# Fitting a Minibinder to an Lrp/AsnC Regulator

The target is a bacterial transcriptional regulator of the Lrp/AsnC family. Its binding site consists of a helix and a neighboring β-strand, approached here by a 70-residue minibinder.

Target sequence: MKEIDALDKKIIQLLTEDGRMSAGKIAEQLNITPPTVRSRIENLITSGFMRIAGLVNAFKAEFLTIAIVGINLEMHQQLDEKIEQISNLSQVHWAAVVTGKYDIIVEIATTEGIRGIYRFLIEDLPRVGGIRSTESFTVMKARNKWLLLQNGLK

Starting binder: DSVSSELYKDGDYVVFKVVLHVGNHRINLGLKFDLEEQADKALRLKEAVDNSDPSDPAEIIEALAEVLEQ

Backbone model:
């Protein structure tokens, strides 16, 4: 992957403000050509550095229940394997290996309310195996939280 | 397996909290309700937990979910 440069950063900044901004408008603002902008954007996306997607406001999505789940593994040498397996579960929208009390933290979203959270903990996670313990927290209120729904609203 | 809950006022809100211990899972549920408009729902949640069998967490989850859907 090529290192991003100052022009790439300016393009990213504009798209962060308005993801629908056309290549022509970006080119005009940066005093460059539209083909250059399109080529830079294509490279950022295909290299995996940037993704342009619609985000859902979790606070406004009353049909979604969001929870944060801290997970401790039975064997720490399985971190890379387990975060991959856990991140592929359909309700998981974000997962991270962390330091501190937990080995892995995930964000889950479900249309089934607290029943969906319970099913995730009791049915879905055990199928992954190697889970020592969990602690889950239903999100009551959030600021600046926009959801990228990797699997849509299935 | 165990369950505990609390219900308290916080300014213009009523807060309902439940902690469920189900095997090796600790489940924290927290809900905030408008004191003037939704206090009855918060009370019904507390009653649902208080009337539940702590050894049947699936029943507890179902009872809570039913109140929330009303």
């Amino acid at each position: 992957m090529k290192e991003i440069d100052a022009l790439d950063k300016k393009i990213i900044q504009l798209l962060t403000e308005d993801g629908r901004m056309s290549a022509g408008k970006i080119a005009e603002q940066l005093n460059i050509t539209p083909p250059t902008v399109r080529s830079r954007i294509e490279n950022l996306i295909t290299s995996g550095f940037m993704r342009i997607a619609g985000l859902v406001n979790a606070f406004k999505a009353e049909f979604l229940t969001i929870a944060i789940v801290g997970i401790n593994l039975e064997m720490h040498q399985q971190l890379d394997e387990k975060i991959e397996q856990i991140s592929n579960l359909s309700q998981v929208h974000w997962a991270a290996v962390v330091t501190g009390k937990y080995d892995i933290i995930v964000e889950i979203a479900t249309t089934e309310g607290i029943r969906g959270i319970y099913r995730f903990l009791i049915e879905d996670l055990p199928r992954v195996g190697g889970i020592r313990s969990t602690e889950s927290f239903t999100v009551m209120k959030a600021r600046n939280k926009w959801l990228l729904l990797q699997n849509g609203l299935k | 397996d165990s369950v505990s809950s609390e219900l308290y006022k916080d300014g213009d809100y009523v807060v309902f909290k439940v902690v469920l211990h189900v095997g090796n899972h600790r489940i924290n549920l927290g809900l905030k309700f408008d004191l003037e408009e939704q206090a009855d729902k918060a009370l019904r949640l507390k009653e649902a937990v208080d009337n539940s069998d702590p050894s049947d967490p699936a029943e507890i989850i179902e009872a809570l979910a039913e109140v929330l859907e009303q």

At the outset, the binder's third strand pairs with the target strand around Thr134 to Thr138, while its second helix lies against the target's Ile114, Arg115 and Tyr118. Every residue named with a number above 70 belongs to the target, and the rest to the binder. All complexes here are computed models, and all binding outcomes are predicted from them rather than measured.

## The binder's helices and the loop before the pairing strand

In the first round, what happens with phenylalanine in place of Leu68, on the second helix?

Prediction: Binding stays about the same. The ring rests on the target's Ile114, as leucine does. Small shifts occur elsewhere, including Leu64 losing touch with Ile114, and the extra bulk brings no net benefit. The starting design remains the current lead.

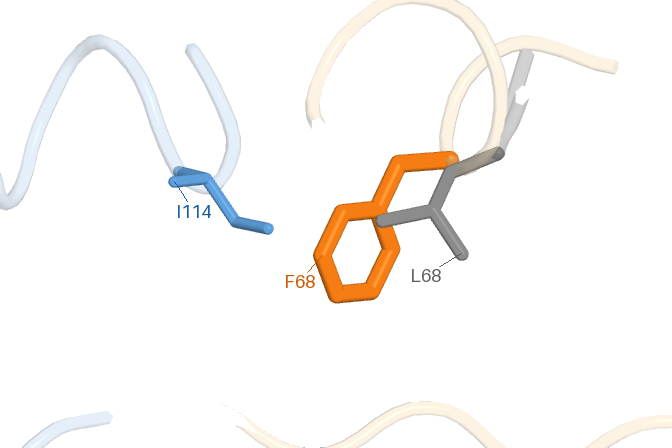
Phenylalanine in place of Leu68 beside Ile114, with the old side chain gray, the new one orange and the target blue. Each close-up shows one of several predicted models, with close polar atoms joined by dashes; the text counts only contacts that most of the models share.

What about isoleucine in place of Leu43, on the first helix?

Prediction: No real difference emerges. Neither side chain makes lasting contact with the target, and the change is dropped.

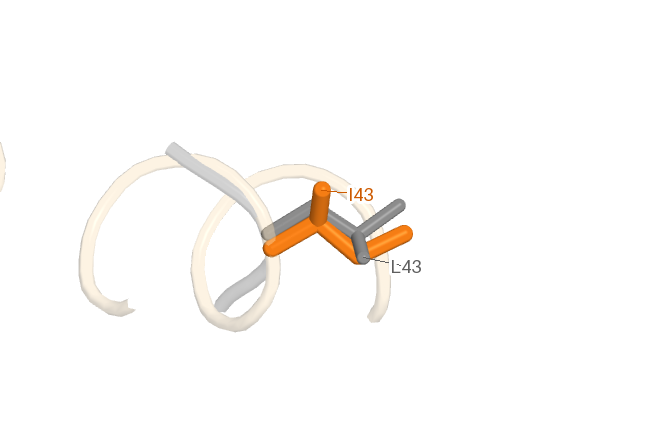
Isoleucine in place of Leu43, with no target residue near enough to draw.

How does isoleucine in place of Leu64 fare, back on the second helix?

Prediction: Binding holds level, so Leu64 stays. Both isomers lean on Ile114, which suggests that either hydrophobic shape serves here.

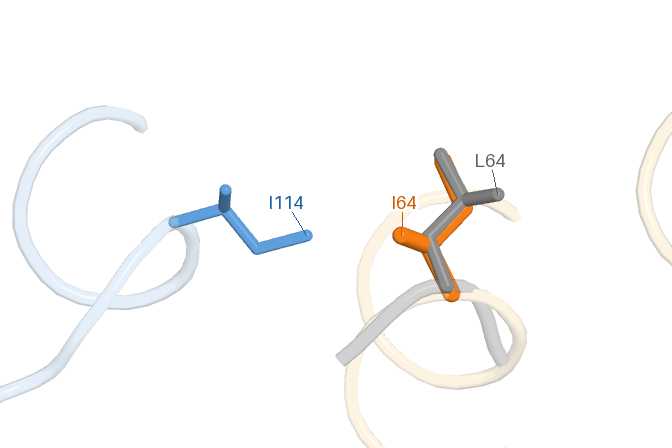
Isoleucine in place of Leu64, next to Ile114.

What follows from isoleucine in place of Asn24, in the loop leading into the pairing strand?

Prediction: This change is predicted to improve binding, and the variant becomes the current lead. Asparagine lies against the target's Arg132 and Ser133 and hydrogen-bonds to the Arg132 backbone. Isoleucine gives up that bond but keeps the packing, extends it to Ile131, and preserves the backbone pairing with Thr134. Next door, the binder's His25 now touches Leu121 and hydrogen-bonds to its backbone. A snug nonpolar fit seems worth more here than the lost polar bond.

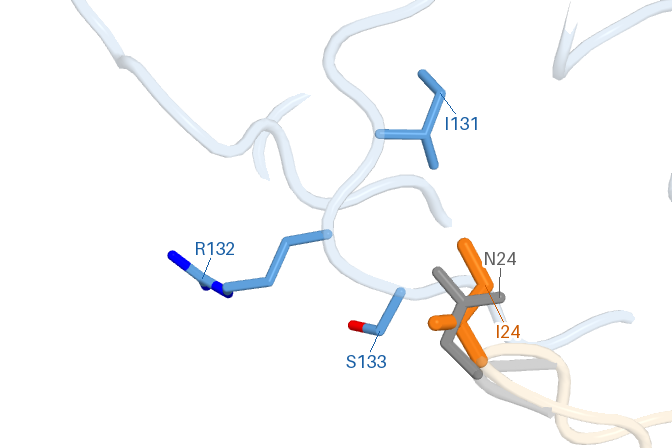
Isoleucine in place of Asn24, with Ile131, Arg132 and Ser133.

## The face opposite Arg115 and Tyr118, and an outlying loop

Does glutamine in place of Glu62, on the second helix, make a difference?

Prediction: Hardly any, and the current lead stands. The salt bridge to the target's Arg115 becomes a neutral hydrogen bond, and Ala65 slips off Ile114. The charge may be dispensable because Glu69 also pairs with that arginine.

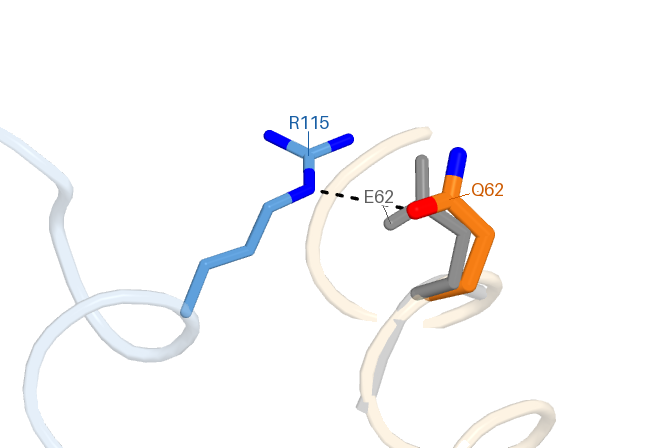
Glutamine in place of Glu62, facing Arg115.

What does tyrosine in place of Pro57 do, earlier in the same helix?

Prediction: It is predicted to impair binding severely, so proline is kept. Proline only grazes the target's Tyr118 in the current lead, whereas tyrosine presses against it. Meanwhile, the binder's Asn28 loses a backbone hydrogen bond to Thr138. Perhaps the large ring disturbs how the binder sits, or proline's rigidity is needed to shape this part of the helix.

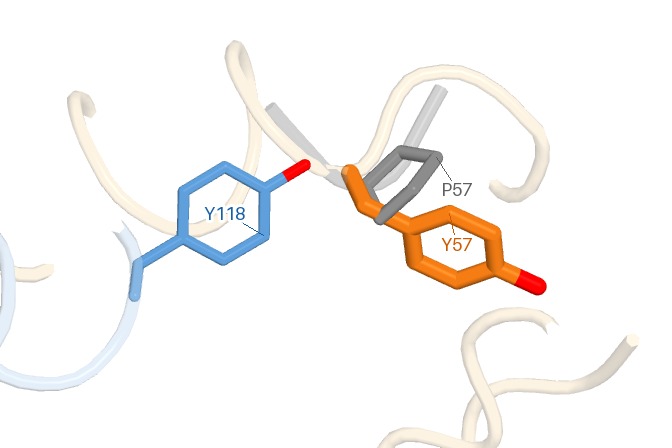
Tyrosine in place of Pro57, against Tyr118.

What if the same helix takes phenylalanine in place of Ala58 and aspartate in place of Ile61?

Prediction: The pair leaves binding roughly where it was and is not adopted. Ala58 contacts Tyr118, but phenylalanine merely brushes Glu123. Ile61 spans Ile114, Arg115 and Tyr118, while aspartate leaves Ile114, reaches Arg119 and forms a salt bridge with Arg115, at the price of sitting near the negatively charged Glu123.

The wider interface rearranges too. The binder's Leu20 and Ile27 settle on Tyr118 and its Val22 on Ile122, while Glu62 loses its salt bridge and Asn28 its bond to Glu135. Gains and losses appear to cancel.

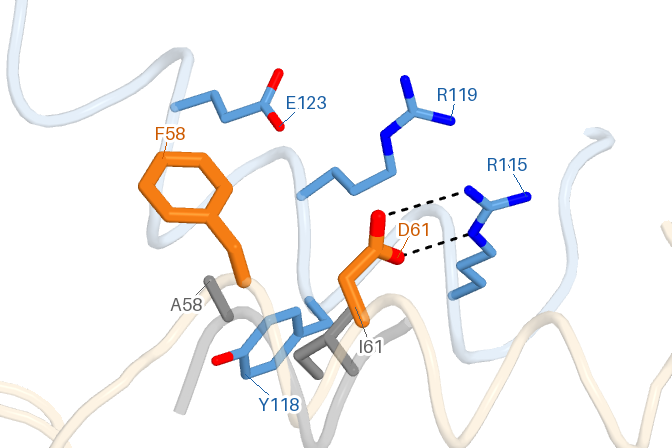
Phenylalanine in place of Ala58 and aspartate in place of Ile61 near Arg115, Tyr118, Arg119 and Glu123, with the old binder overlaid on the new pose.

Does alanine in place of Glu36, in a binder loop, matter?

Prediction: Binding is essentially unaffected, and the change is left behind. Neither residue engages the target in any steady way.

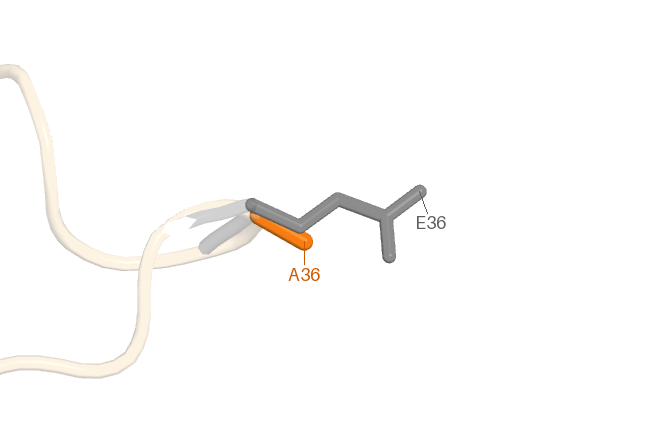
Alanine in place of Glu36, with no target residue close enough to appear.

## Around Ile114 and along the target strand

How does the pairing strand respond to phenylalanine in place of Leu29?

Prediction: The result is a tie with the current lead, which keeps its place. Leucine touches Ile114, and the ring adds Ile117 and Thr138. However, the binder's Ala65 and Leu68 lose hold of Ile114, so the strand may gain only what the helix surrenders.

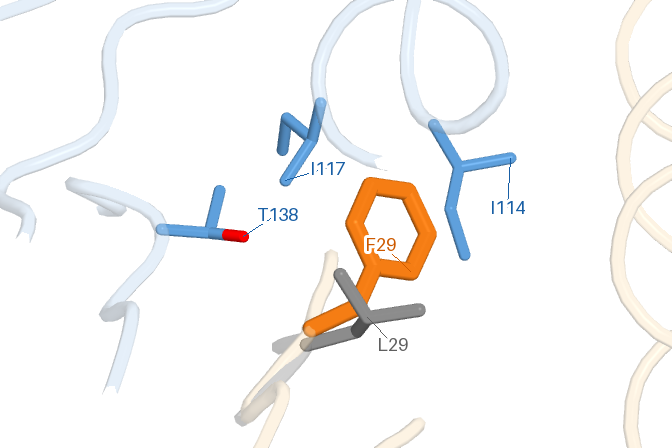
Phenylalanine in place of Leu29, among Ile114, Ile117 and Thr138.

What comes of glutamate in place of Val15, on the second strand, together with methionine in place of Leu64?

Prediction: Binding shows no clear movement, and neither change is retained. Glutamate lies against the target's Met140, which valine scarcely reaches. Methionine takes over leucine's contact with Ile114, while Leu29 loses its own. Position 64 again seems tolerant of different hydrophobic shapes.

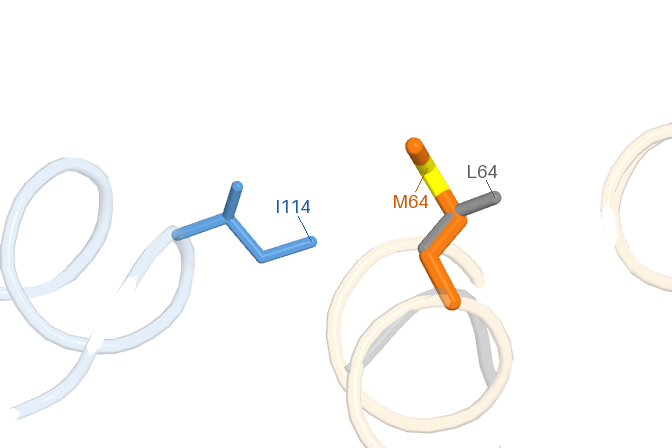
Methionine in place of Leu64, beside Ile114.

What happens with leucine in place of Ile24, back in the loop?

Prediction: The swap is predicted to impair binding, so Ile24 stays. Leucine keeps the backbone bond to Thr134 and the contact with Arg132, but lets go of Ile131 and Ser133. Since the two residues are isomers, hydrophobicity alone is unlikely to explain isoleucine's advantage. Its branch close to the backbone probably fits this surface better.

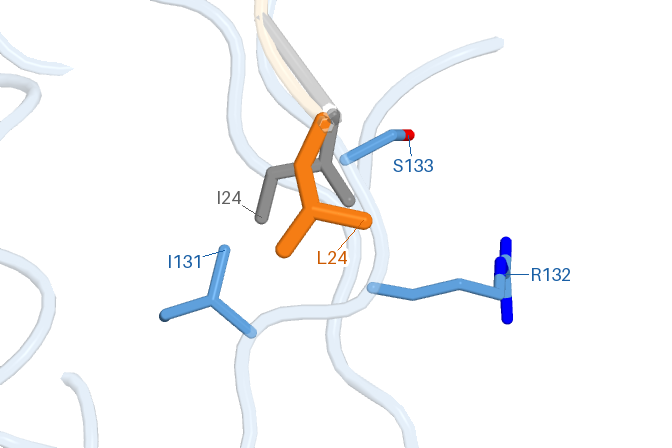
Leucine in place of Ile24, with Ile131, Arg132 and Ser133.

## The second helix beside Arg115

Does leucine in place of Glu66 alter anything?

Prediction: Nothing appreciable, and the current lead carries on. Both residues sit at the fringe of the target's Arg115, so removing the charge breaks no steady salt bridge.

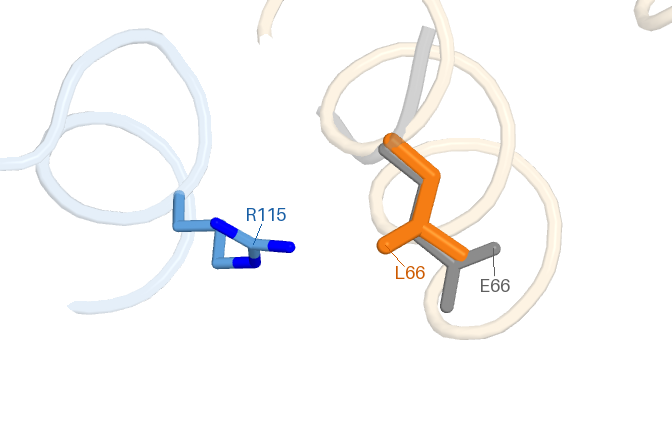
Leucine in place of Glu66, near Arg115.

How do methionine in place of Pro57 and histidine in place of Glu62 fare as a pair?

Prediction: Together they are predicted to impair binding, and both are discarded. Methionine, like proline, only skims Tyr118, and Ala58 loses its contact with that ring. Histidine trades the Arg115 salt bridge for a hydrogen bond. Glutamine makes that same trade harmlessly, while the other replacement of Pro57 is costly, so suspicion falls on losing proline. This round cannot separate the two changes, though.

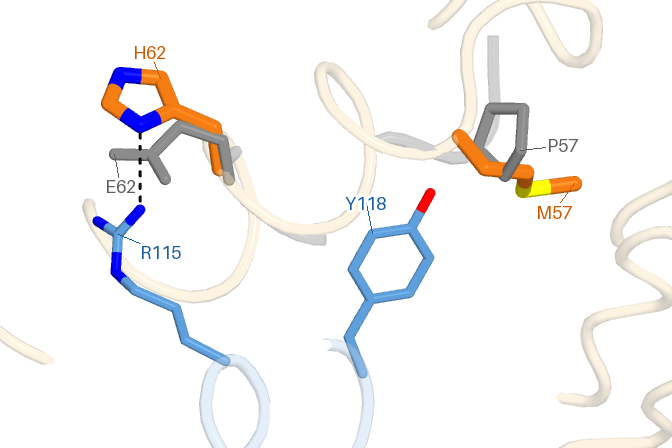
Methionine in place of Pro57 and histidine in place of Glu62, with Tyr118 and Arg115.

What about glycine in place of Glu69, near the end of the helix?

Prediction: Binding comes out much the same, and Glu69 is retained. Its salt bridge to Arg115 disappears, but Glu62 moves closer against that arginine. The binder's Gln70 also meets Gly113 and hydrogen-bonds to the Ile114 backbone, which may compensate.

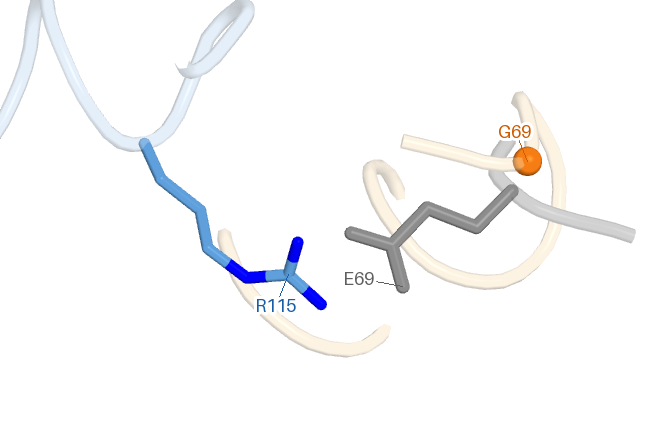
Glycine in place of Glu69, near Arg115.

What results from isoleucine in place of Leu64 combined with tryptophan in place of Glu66?

Prediction: The combination neither helps nor hurts noticeably and is set aside. Isoleucine maintains the contact with Ile114, and tryptophan, despite its size, remains as marginal to Arg115 as glutamate. Elsewhere, Glu62 packs against Arg115 while Leu68 comes away from Ile114.

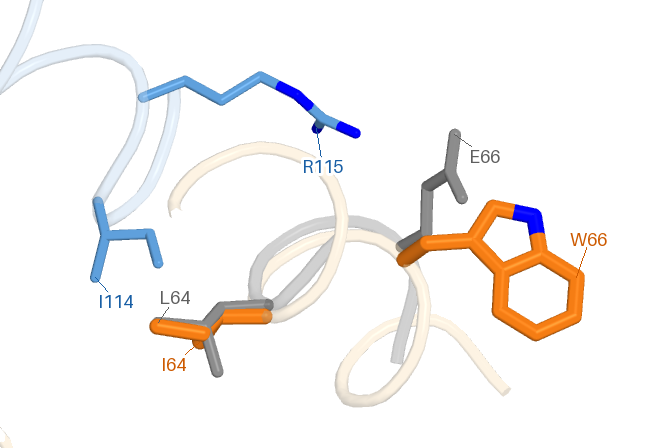
Isoleucine in place of Leu64 and tryptophan in place of Glu66, with Ile114 and Arg115.

## Side chains of the pairing strand

What is the effect of valine in place of Ile27?

Prediction: There is little effect, and the current lead is unchanged. Isoleucine sits against the target's Leu121, whereas the shorter valine only just reaches Leu121 and Ser136. That contact can apparently loosen at little cost, perhaps because valine also suits a strand.

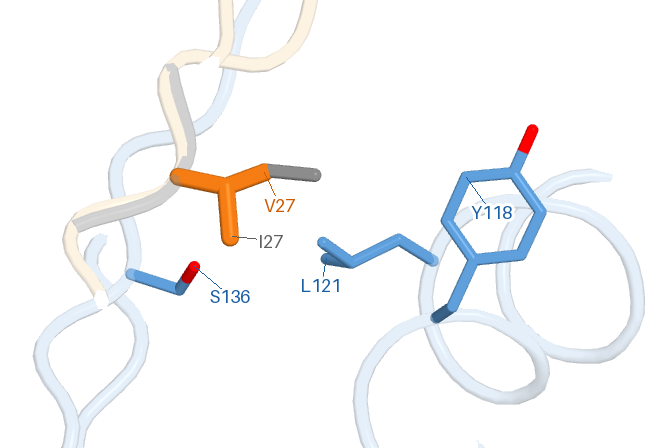
Valine in place of Ile27, with Tyr118, Leu121 and Ser136.

What happens with phenylalanine in place of Leu29 along with tryptophan in place of Leu31?

Prediction: The pair is predicted to improve binding, and this variant becomes the current lead. Phenylalanine keeps leucine's contact with Ile114 and adds Ile117, this time with Ala65 and Leu68 still on Ile114. Leu31 just brushes Met140, and tryptophan lightly touches both Met140 and Ile114. Ala58 loses contact with Tyr118.

Phenylalanine alone gives no gain, so tryptophan appears to contribute, either by itself or in partnership. It is never tested alone, and its faint contacts do not explain the improvement.

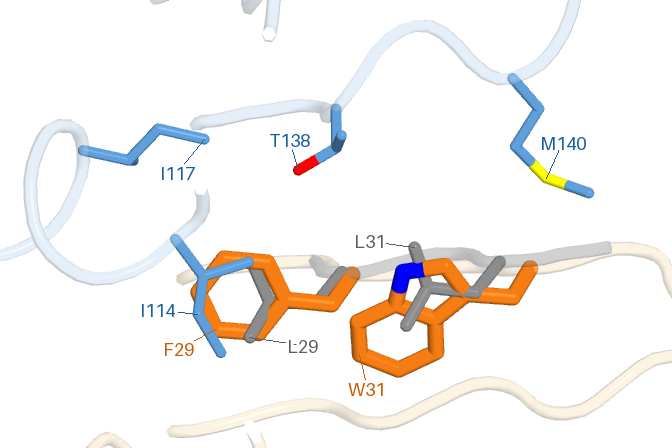
Phenylalanine in place of Leu29 and tryptophan in place of Leu31, with Ile114, Ile117, Thr138 and Met140.

## What this target wants

The best design overall carries Ile24, Phe29 and Trp31. It is predicted to bind far better than the starting design, and its interface is modeled with confidence.

Final binder: DSVSSELYKDGDYVVFKVVLHVGIHRINFGWKFDLEEQADKALRLKEAVDNSDPSDPAEIIEALAEVLEQ

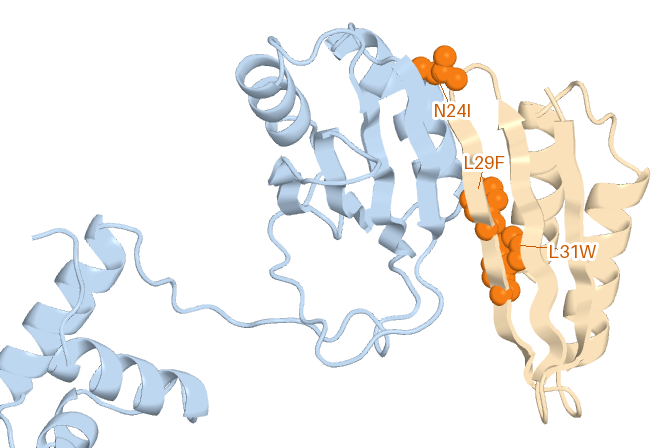
The final complex, with the target pale blue, the binder pale orange and the side chains that differ from the start as orange spheres.

The predictions favor a binder strand whose backbone, at positions 24, 26 and 28, pairs with the target's Thr134, Ser136 and Thr138. The binder's His25, Arg26 and Asn28 add polar contacts with Thr134 and Glu135, though no round tests them. Position 24 does best with isoleucine, fitted against Ile131, Arg132 and Ser133. Aromatic residues at 29 and 31 are favored as a pair, with Phe29 covering Ile114 and Ile117.

On the helix, the models favor keeping Pro57 beside Tyr118. Nonpolar residues at 61, 64, 65 and 68 surround Ile114, with some freedom of shape at 64 and 68. Glu62 and Glu69 complement Arg115, although either charge can be removed singly.

The predictions argue against leucine or asparagine at 24 and against replacing Pro57, especially with tyrosine. The changes tried at peripheral positions 36, 43 and 66 offer no predicted gain.